Antibody swaps against a four-helix bundle copper-binding protein

The target is a four-helix bundle copper-binding protein from Priestia: MTKQECLKALRQCLAACNTCYTECLKEKDINHMRECIKTDRQCAMIVSLTMKTIELEGSFVKETCELCAMVCDQCAKECEKHDPPHCKECAQACKVCAAACRELVA

The starting antibody Fv, numbered sequentially along each chain: VH: EVQLLESGGGLEQPGGSLRLSCVVSGFTVSDRAMNWVRQAPGKGLEWVAIIKANSDTTYHADSVKGRFTISRDDSKNTLFLQMNNLRAEDTAVYYCTTDKYSSDDTGMAFWGQGTLVTVSS VL: DIVMTQSPLSLPVSPGEPASISCRSTQSLKKYGTDLLDWYLQKPGQSPQLLIYLNFLRLSGVPDRFSGSGSGTYFTLKISRVEAEDFGVYYCVQGLQLPYTFGQGTKLEIK

In silico complex, binder last:
């Protein structure tokens, strides 16, 4: 796994989480989407941090990638519970991102 | 360290039965999807069966459906393949496999060394 | 079932030369923007080993001379400079739907 391949997965995951967050807020039954909305927001924040940490080649890249993978797994698991395509797309992007982060720092 | 160790292969006659075992170490057998994959001598790879992570949900290839049953025993941390009504075309090395992470889409990263099943008259 | 067709079936190569192996599927392997296509190497006398999963994720410990490319129904595994340890049979596998199906294999062998 190269740095650039991992960053591509992170960018796609960030975009998918933000899209899922925004589209979940448009759902007729927002209460059904509360946990998905929260998880999308959390995942987007950690993914953004992880991208910056990798780009800086800074301290704690390994720990940050490990945290990002855990948060992305949680987000994927929550989004898979829901039928809308933006939830399925987010779940898949998060799975890929978690795998990429783990392979980068393995 | 993840390790997968198959056993239970051997020589059997058509119509016979065998039970393959795969002892798992380094993770709990129920935490990951587990597969059986076989390879006939000099041939390619064929997926045989899967048992899903944290579930009793199983699927089998059409070529073995109704004859083979995948299962696991969490207390022994062991995956099984019960093979009934064996046919000559079931002759193969049987591998147990799992993914590297607790995710359904990460591919079969860990493979045992395989156990040989021979079915002949 | 999704049929996976590899080409070539045999590929003679001298060490130090590049190698390229293709894999075609009878339908798109894309699930929500991700191609569910894996590559394996089986060295003589050994179990298969995963090289690349999800088309582009190189497994930790796999040398960077291996790369996967392609999308949808056509995929390529490239080895930029073949090493002695690279000889064996390469398989592509689709993970989109059950039954998981393998290509017929490509034997990379010394020219």
């Amino acid at each position: 796994m190269t740095k650039q391949e991992c960053l591509k997965a992170l960018r796609q995951c960030l975009a998918a989480c933000n899209t899922c967050y925004t589209e979940c807020l448009k759902e007729k039954d927002i209460n059904h989407m509360r946990e998905c909305i929260k998880t999308d927001r959390q995942c987007a924040m950690i993914v953004s941090l992880t991208m910056k940490t990798i780009e800086l080649e800074g301290s704690f890249v390994k720990e940050t990638c490990e945290l990002c993978a855990m948060v992305c797994d949680q987000c994927a698991k929550e989004c898979e519970k829901h039928d809308p395509p933006h939830c399925k797309e987010c779940a898949q992007a998060c799975k890929v991102c978690a795998a990429a982060c783990r392979e980068l720092v393995a | 360290e993840v390790q997968l160790l198959e056993s239970g292969g051997g020589l059997e006659q058509p119509g016979g039965s065998l039970r393959l075992s795969c002892v798992v170490s380094g993770f709990t057998v129920s935490d990951r999807a587990m597969n059986w994959v076989r390879q006939a001598p000099g041939k390619g790879l064929e997926w045989v069966a899967i048992i899903k992570a944290n579930s009793d949900t199983t699927y089998h290839a059409d070529s073995v459906k109704g004859r083979f049953t995948i299962s696991r025993d969490d207390s022994k941390n062991t995956l099984f393949l019960q093979m009934n009504n064996l046919r000559a075309e079931d002759t193969a090395v049987y591998y147990c496999t799992t993914d590297k992470y607790s995710s359904d889409d990460t591919g079969m990263a860990f493979w045992g060394q395989g156990t040989l099943v021979t079915v002949s008259s | 079932d999704i049929v996976m067709t590899q080409s070539p079936l045999s590929l003679p190569v001298s060490p130090g030369e590049p190698a390229s192996i293709s894999c075609r599927s009878t339908q798109s392997l894309k699930k929500y923007g991700t191609d569910l296509l894996d590559w394996y190497l089986q060295k003589p006398g050994q179990s298969p080993q995963l090289l690349i999963y999800l088309n582009f994720l190189r497994l930790s410990g796999v040398p960077d001379r291996f790369s996967g490319s392609g999308s949808g129904t056509y995929f390529t595994l490239k080895i930029s400079r073949v090493e002695a340890e690279d000889f064996g049979v390469y398989y592509c596998v689709q993970g989109l739907q059950l039954p998981y199906t393998f290509g017929q294999g490509t034997k990379l062998e010394i020219k």

All structures and binding effects here come from computer prediction, and none are measured.

1. What happens when L:p.Phe56Leu, L:p.Leu57Phe and L:p.Arg58Glu enter light-chain CDR-L2 together? L:Phe56 rests on target Val96 (target residues carry no prefix), L:Leu57 lies against Met1, Ala99 and Ala100, and L:Arg58 grazes Met1, Thr2, Glu5 and Glu103. Predicted affinity is much lower, and the variant cannot be placed reliably. Altered packing or a new acid near the glutamates could be responsible. The starting design remains the template for further swaps.

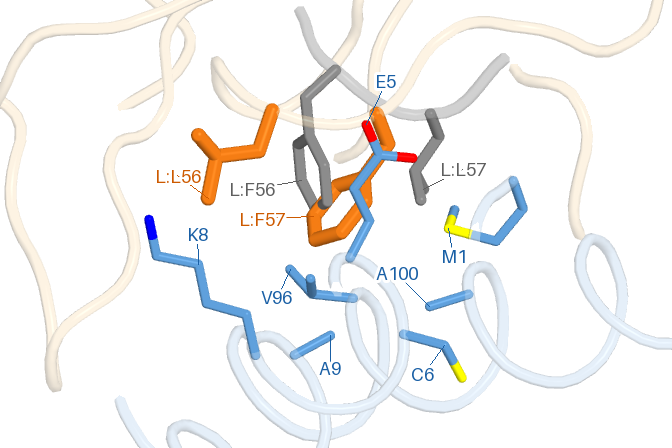
L:p.Phe56Leu and L:p.Leu57Phe near target Met1, Val96 and Ala100, with old side chains gray, new ones orange and target residues blue. These views use one predicted model apiece and draw its polar contacts as dashes; the discussion ignores those that don't recur across predictions.

2. L:Tyr32, in CDR-L1, lies across Lys88, Glu89 and Gln92. How does L:p.Tyr32Thr fare? It is predicted to impair binding severely, leaving no dependable binding geometry. Threonine is probably too short to cover the long side chains that the ring spans.

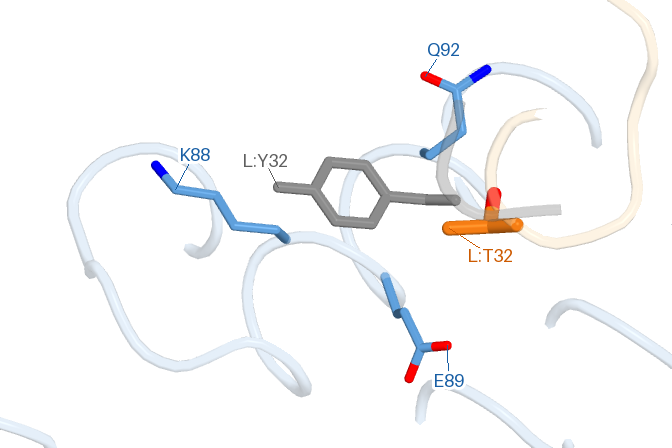
L:p.Tyr32Thr beside target Lys88, Glu89 and Gln92.

3. What does L:p.Phe56Trp do to the ring that sits on Val96? The swap is predicted to improve binding. Tryptophan keeps Val96 and also reaches Met1, Glu5 and Ala9, while L:Arg58 gains a salt bridge to Glu5. The larger ring plausibly ties the target's N-terminal stretch and the Val96 helix into one contact patch. This variant becomes the template.

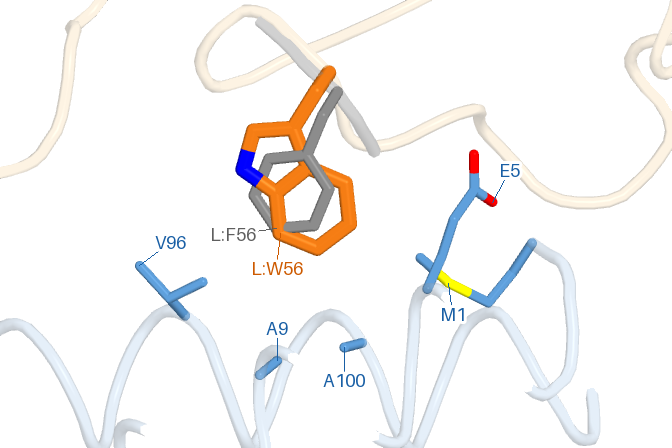
L:p.Phe56Trp among target Met1, Glu5, Ala9, Val96 and Ala100.

4. In heavy-chain CDR-H3, H:Lys100 forms a salt bridge with Glu103. What follows from reversing its charge with H:p.Lys100Asp? Predicted affinity falls steeply, and no trustworthy complex emerges. The likely cause is that an attraction to Glu103 gives way to repulsion between acids.

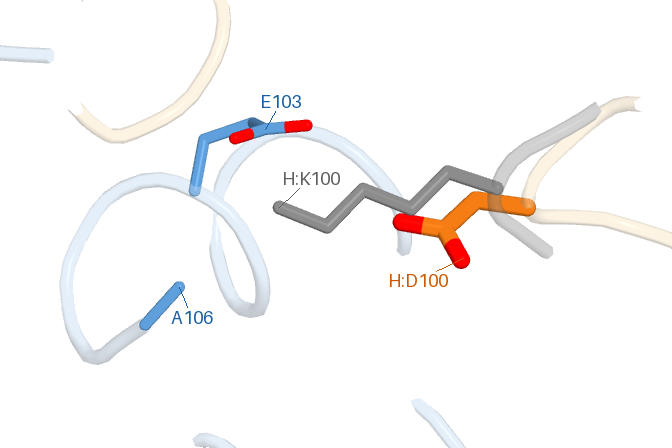
H:p.Lys100Asp near target Glu103 and Ala106, with the variant laid onto the earlier design's pose.

5. What about H:p.Asn54Gly in CDR-H2, H:p.Ser102Asp in CDR-H3 and L:p.Tyr100Arg in CDR-L3, all at positions without a lasting target contact? Together they leave predicted affinity essentially unchanged. H:Gly54 and L:Arg100 stay clear of the target, while H:Asp102 comes near the like-charged Asp73. These positions seem peripheral, although opposing effects could cancel. The swaps are not kept.

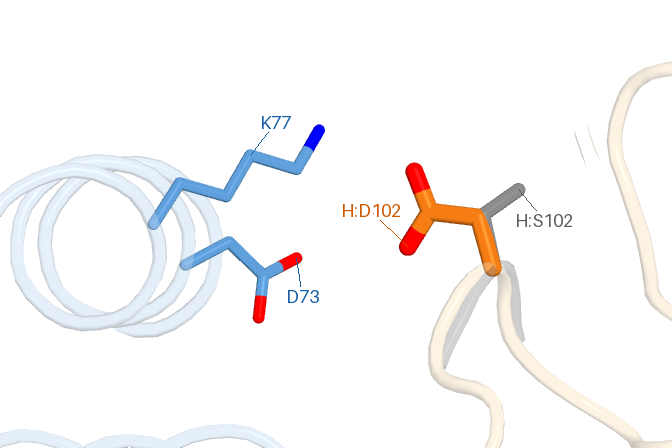
H:p.Ser102Asp near target Asp73 and Lys77.

6. With L:p.Tyr32Lys, how does a long, positive side chain compare with the ring over Lys88, Glu89 and Gln92? Predicted affinity is far lower, and the antibody's placement becomes uncertain. Lysine could in principle pair with Glu89, but it may also repel Lys88. Like threonine, it lacks a broad, flat face, which may be what this patch needs.

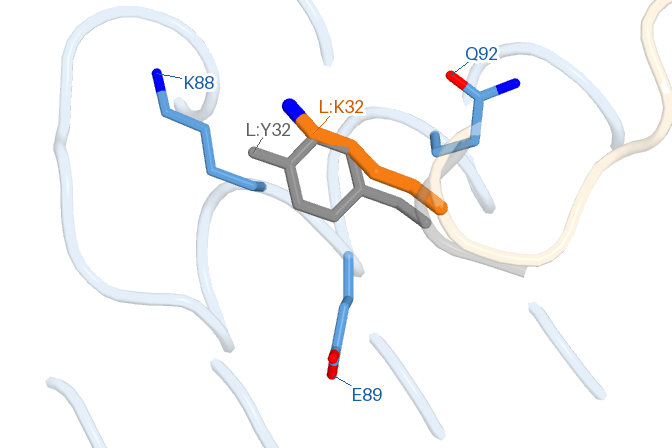
L:p.Tyr32Lys beside target Lys88, Glu89 and Gln92.

7. H:Asp105, in CDR-H3, makes a salt bridge to Lys95. What is the effect of neutralizing it with H:p.Asp105Asn? Predicted affinity holds about level, even though asparagine keeps no persistent target contact. The bridge apparently adds little, as is common for charge pairs exposed to water. The template stays as it is.

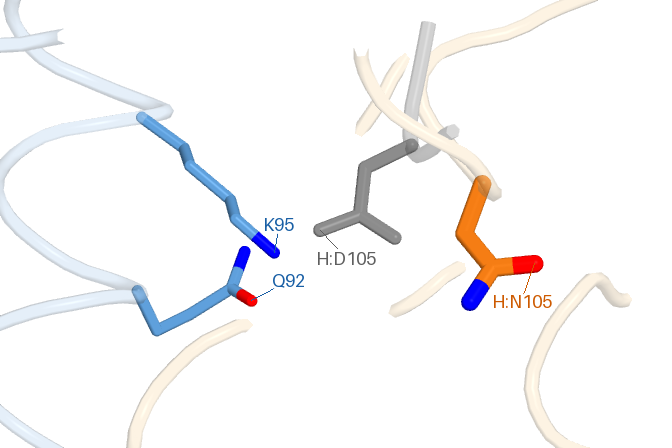
H:p.Asp105Asn near target Gln92 and Lys95.

8. How does CDR-L2 respond to L:p.Trp56Val, L:p.Leu57Trp and L:p.Ser60Arg together? L:Trp56 covers Met1, Glu5, Ala9 and Val96, L:Leu57 touches Met1, Ala99 and Ala100, and L:Ser60 has a backbone hydrogen bond with Glu103. The trio is predicted to impair binding greatly. The antibody adopts a different pose, with L:Val56 disengaged, L:Trp57 against Glu80 and Lys88, and L:Arg60 paired with Asp83. These contacts presumably fail to replace the original fit, though no single swap can be blamed.

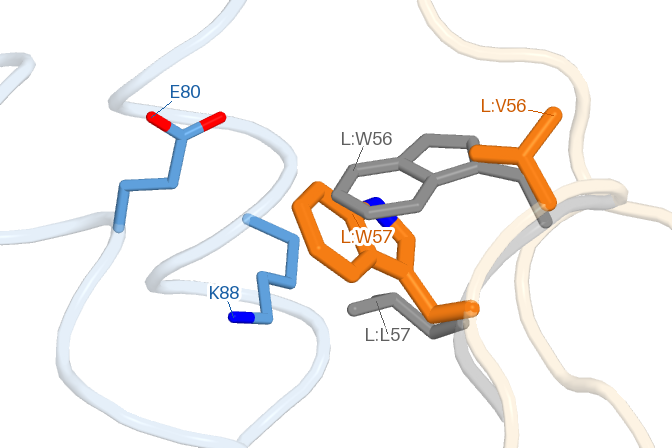
L:p.Trp56Val and L:p.Leu57Trp with target Glu80 and Lys88, the old binder laid onto the new pose.

9. The framework residue L:Tyr53 leans on Ala99 and Glu103 and hydrogen-bonds to the latter. Where does L:p.Tyr53Leu leave the design? Predicted affinity is about the same. Leucine falls out of contact and L:Thr34 loses Val96, but H:Tyr101 now meets Ala99 and L:Leu57 meets Glu103. These neighbors may compensate for the missing ring. The template keeps its tyrosine.

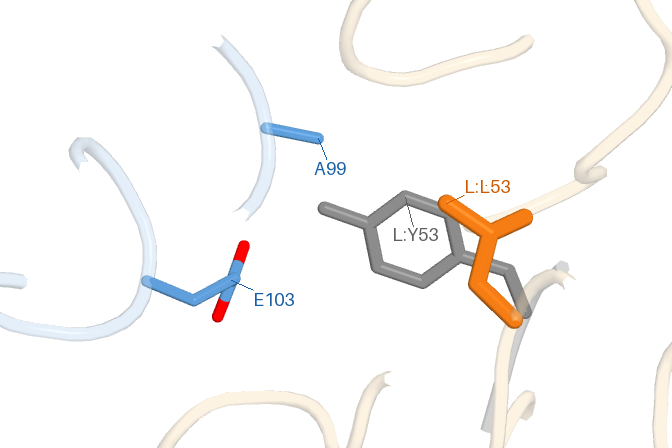
L:p.Tyr53Leu near target Ala99 and Glu103.

10. What comes of H:p.Tyr101Asp, at a CDR-H3 residue that lies against Arg102 and hydrogen-bonds to Glu103? It is predicted to impair binding. Aspartate forms no stable contact, even with the oppositely charged Arg102. This suggests that the site favors a ring's reach and surface over a short acid, especially with Glu103 nearby.

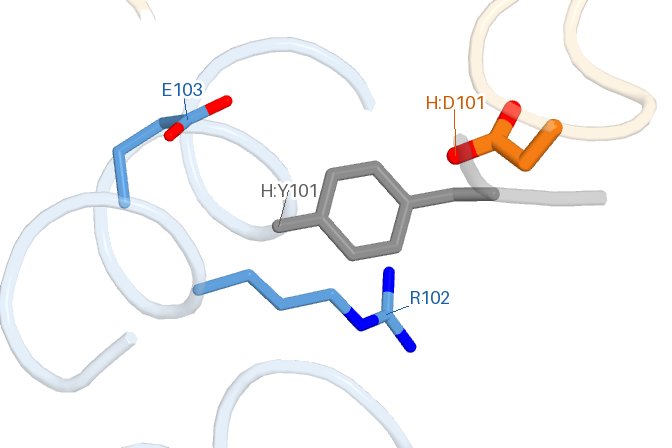
H:p.Tyr101Asp near target Arg102 and Glu103.

11. How do H:p.Lys100Arg, H:p.Tyr101Trp and H:p.Thr106Tyr work together in CDR-H3? H:Lys100 pairs with Glu103, H:Tyr101 contacts Arg102 and Glu103, and H:Thr106 has no regular target partner. Predicted affinity is much higher. H:Arg100 keeps the salt bridge, H:Trp101 spreads over Ala99, Arg102 and Glu103, and H:Tyr106 settles against Lys95. L:Ser60 also gains a hydrogen bond to the Ala106 backbone. Broader coverage of the helix probably helps, but this variant cannot apportion the credit. All three swaps pass into the new template.

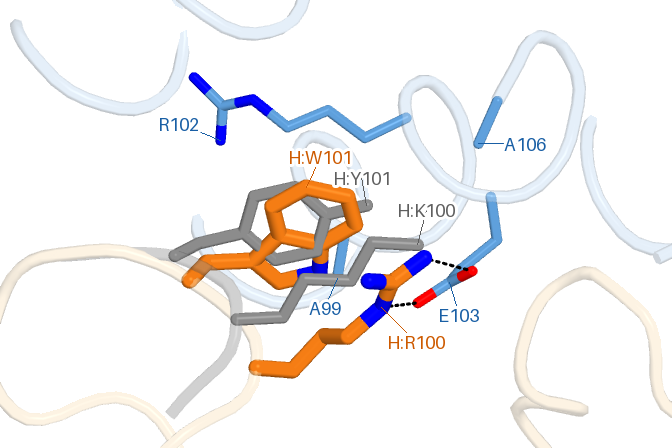
H:p.Lys100Arg and H:p.Tyr101Trp with target Ala99, Arg102, Glu103 and Ala106.

12. L:Arg58 is salt-bridged to Glu5. What does L:p.Arg58His make of that position? A large drop in affinity is predicted. Histidine only brushes Met1, Glu5 and Glu103. H:Trp101 gains a hydrogen bond to Glu103, but it and L:Leu57 lose Ala99, and L:Trp56 loses Met1. Shorter and mostly neutral, histidine probably cannot supply a charge pair that steadies the surrounding packing.

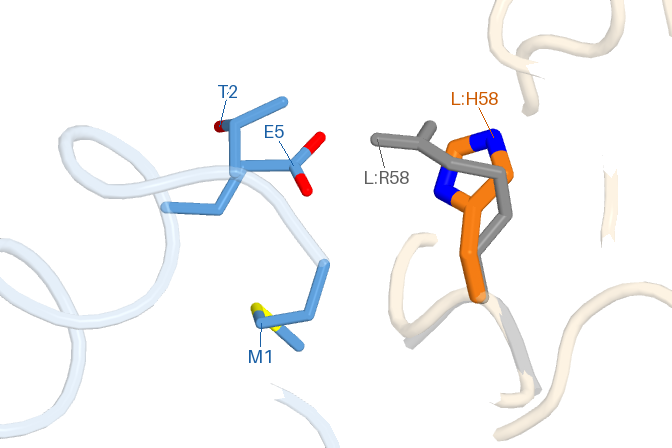
L:p.Arg58His near target Met1, Thr2 and Glu5.

13. What if L:p.Tyr53Arg puts a positive charge where tyrosine touches Ala99 and hydrogen-bonds to Glu103? The swap is predicted to impair binding sharply. Arginine finds no lasting partner on the target. L:Leu57 and L:Leu59 come against Glu103, while L:Leu57 loses Ala100 and H:Tyr106 loses Lys95. Since leucine is tolerated in an earlier template, the trouble may be less the missing ring than an unpaired charge within the interface.

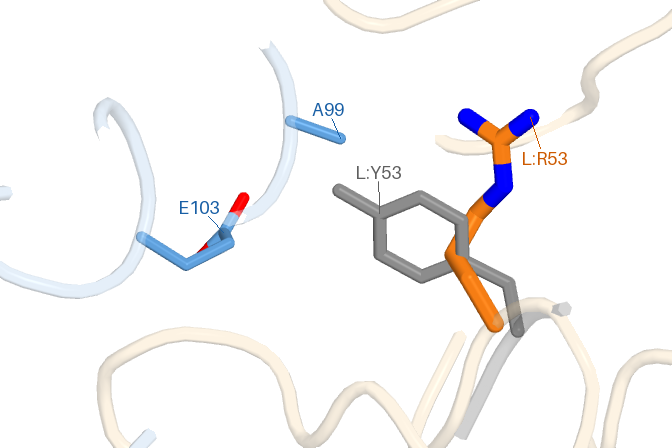
L:p.Tyr53Arg near target Ala99 and Glu103.

14. H:Arg100 holds the salt bridge to Glu103. What happens when H:p.Arg100Lys restores the original residue? Predicted affinity is far lower. Lysine still pairs with Glu103 and lies against it, but H:Trp101 loses Ala99 and L:Ser60 loses its bond to Ala106. Arginine itself therefore matters in this template, perhaps because its flat guanidinium group holds Glu103 in a geometry that suits the neighboring contacts.

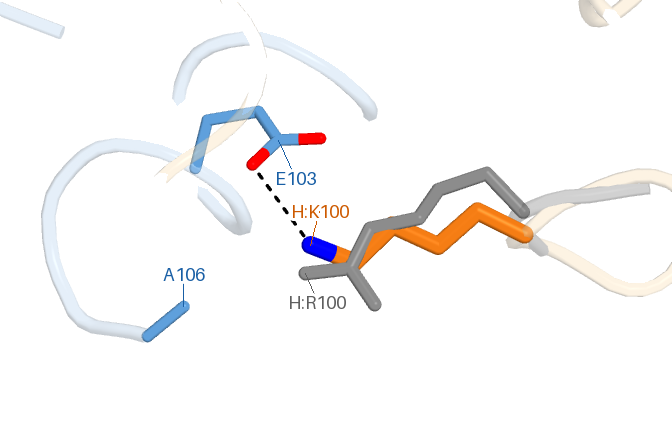
H:p.Arg100Lys near target Glu103 and Ala106.

15. L:Leu59, in CDR-L2, only skims Glu103. What does trimming it with L:p.Leu59Ala do? It is predicted to impair binding substantially. Alanine skims Glu103 too, so direct contacts do not explain the result. The hydrogen bond from L:Ser60 to Ala106 disappears, hinting that leucine supports the loop's shape.

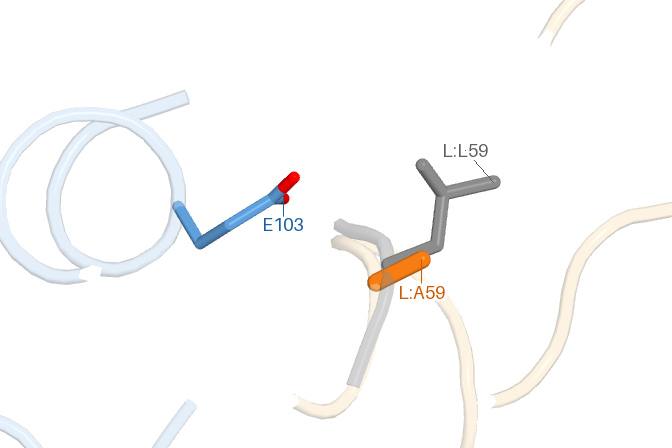
L:p.Leu59Ala near target Glu103.

16. H:Trp101 covers Ala99, Arg102 and Glu103. How does the design take H:p.Trp101Asp? Predicted affinity is much lower. Aspartate again stays out of contact, while H:Tyr106 loses Lys95, L:Trp56 loses Val96 and L:Ser60 loses Ala106. The ring seems to help seat both chains, which a short acid cannot do.

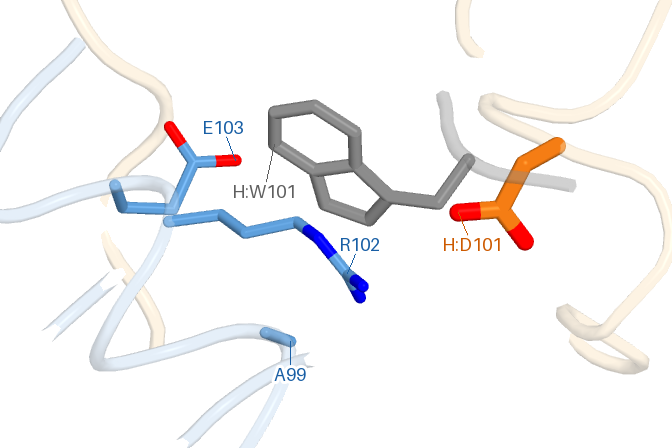
H:p.Trp101Asp near target Ala99, Arg102 and Glu103.

The best design overall is variant 11, carrying L:p.Phe56Trp, H:p.Lys100Arg, H:p.Tyr101Trp and H:p.Thr106Tyr. Its interface is modelled with confidence, and its predicted affinity is far above that of the starting design.

Its sequence is: VH: EVQLLESGGGLEQPGGSLRLSCVVSGFTVSDRAMNWVRQAPGKGLEWVAIIKANSDTTYHADSVKGRFTISRDDSKNTLFLQMNNLRAEDTAVYYCTTDRWSSDDYGMAFWGQGTLVTVSS VL: DIVMTQSPLSLPVSPGEPASISCRSTQSLKKYGTDLLDWYLQKPGQSPQLLIYLNWLRLSGVPDRFSGSGSGTYFTLKISRVEAEDFGVYYCVQGLQLPYTFGQGTKLEIK

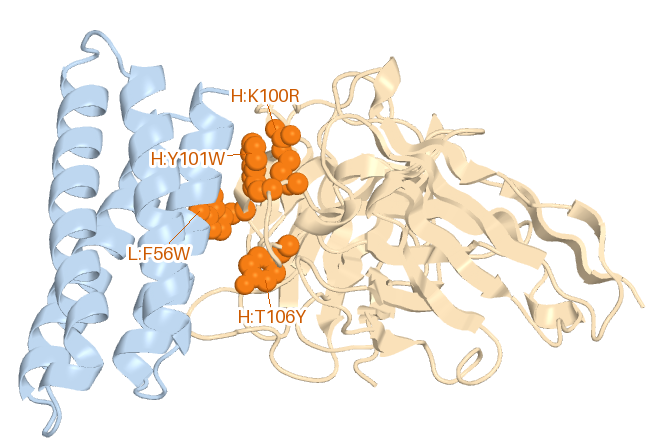
The whole final complex, with the target pale blue, the binder pale orange and side chains that differ from the start as orange spheres.

The predictions favor broad aromatic side chains along the target's helical face from Lys88 to Glu103: tyrosine at L:32 over Lys88, Glu89 and Gln92, tryptophan at L:56 between Val96 and the N-terminal stretch, and a ring at H:101 beside Arg102 and Glu103. L:Leu57 covers Met1, Ala99 and Ala100, and H:Tyr106 meets Lys95, though neither is tested alone. They also favor arginine at H:100 for Glu103 and at L:58 for Glu5, with leucine kept at L:59, possibly to position L:Ser60 near the target's C-terminus.

The charge at H:105 appears dispensable, and L:53 accepts tyrosine or, in the template tested, leucine. The predictions argue against aspartate at H:100 or H:101, threonine or lysine at L:32, arginine at L:53, and replacing the interface arginines with lysine at H:100 or histidine at L:58.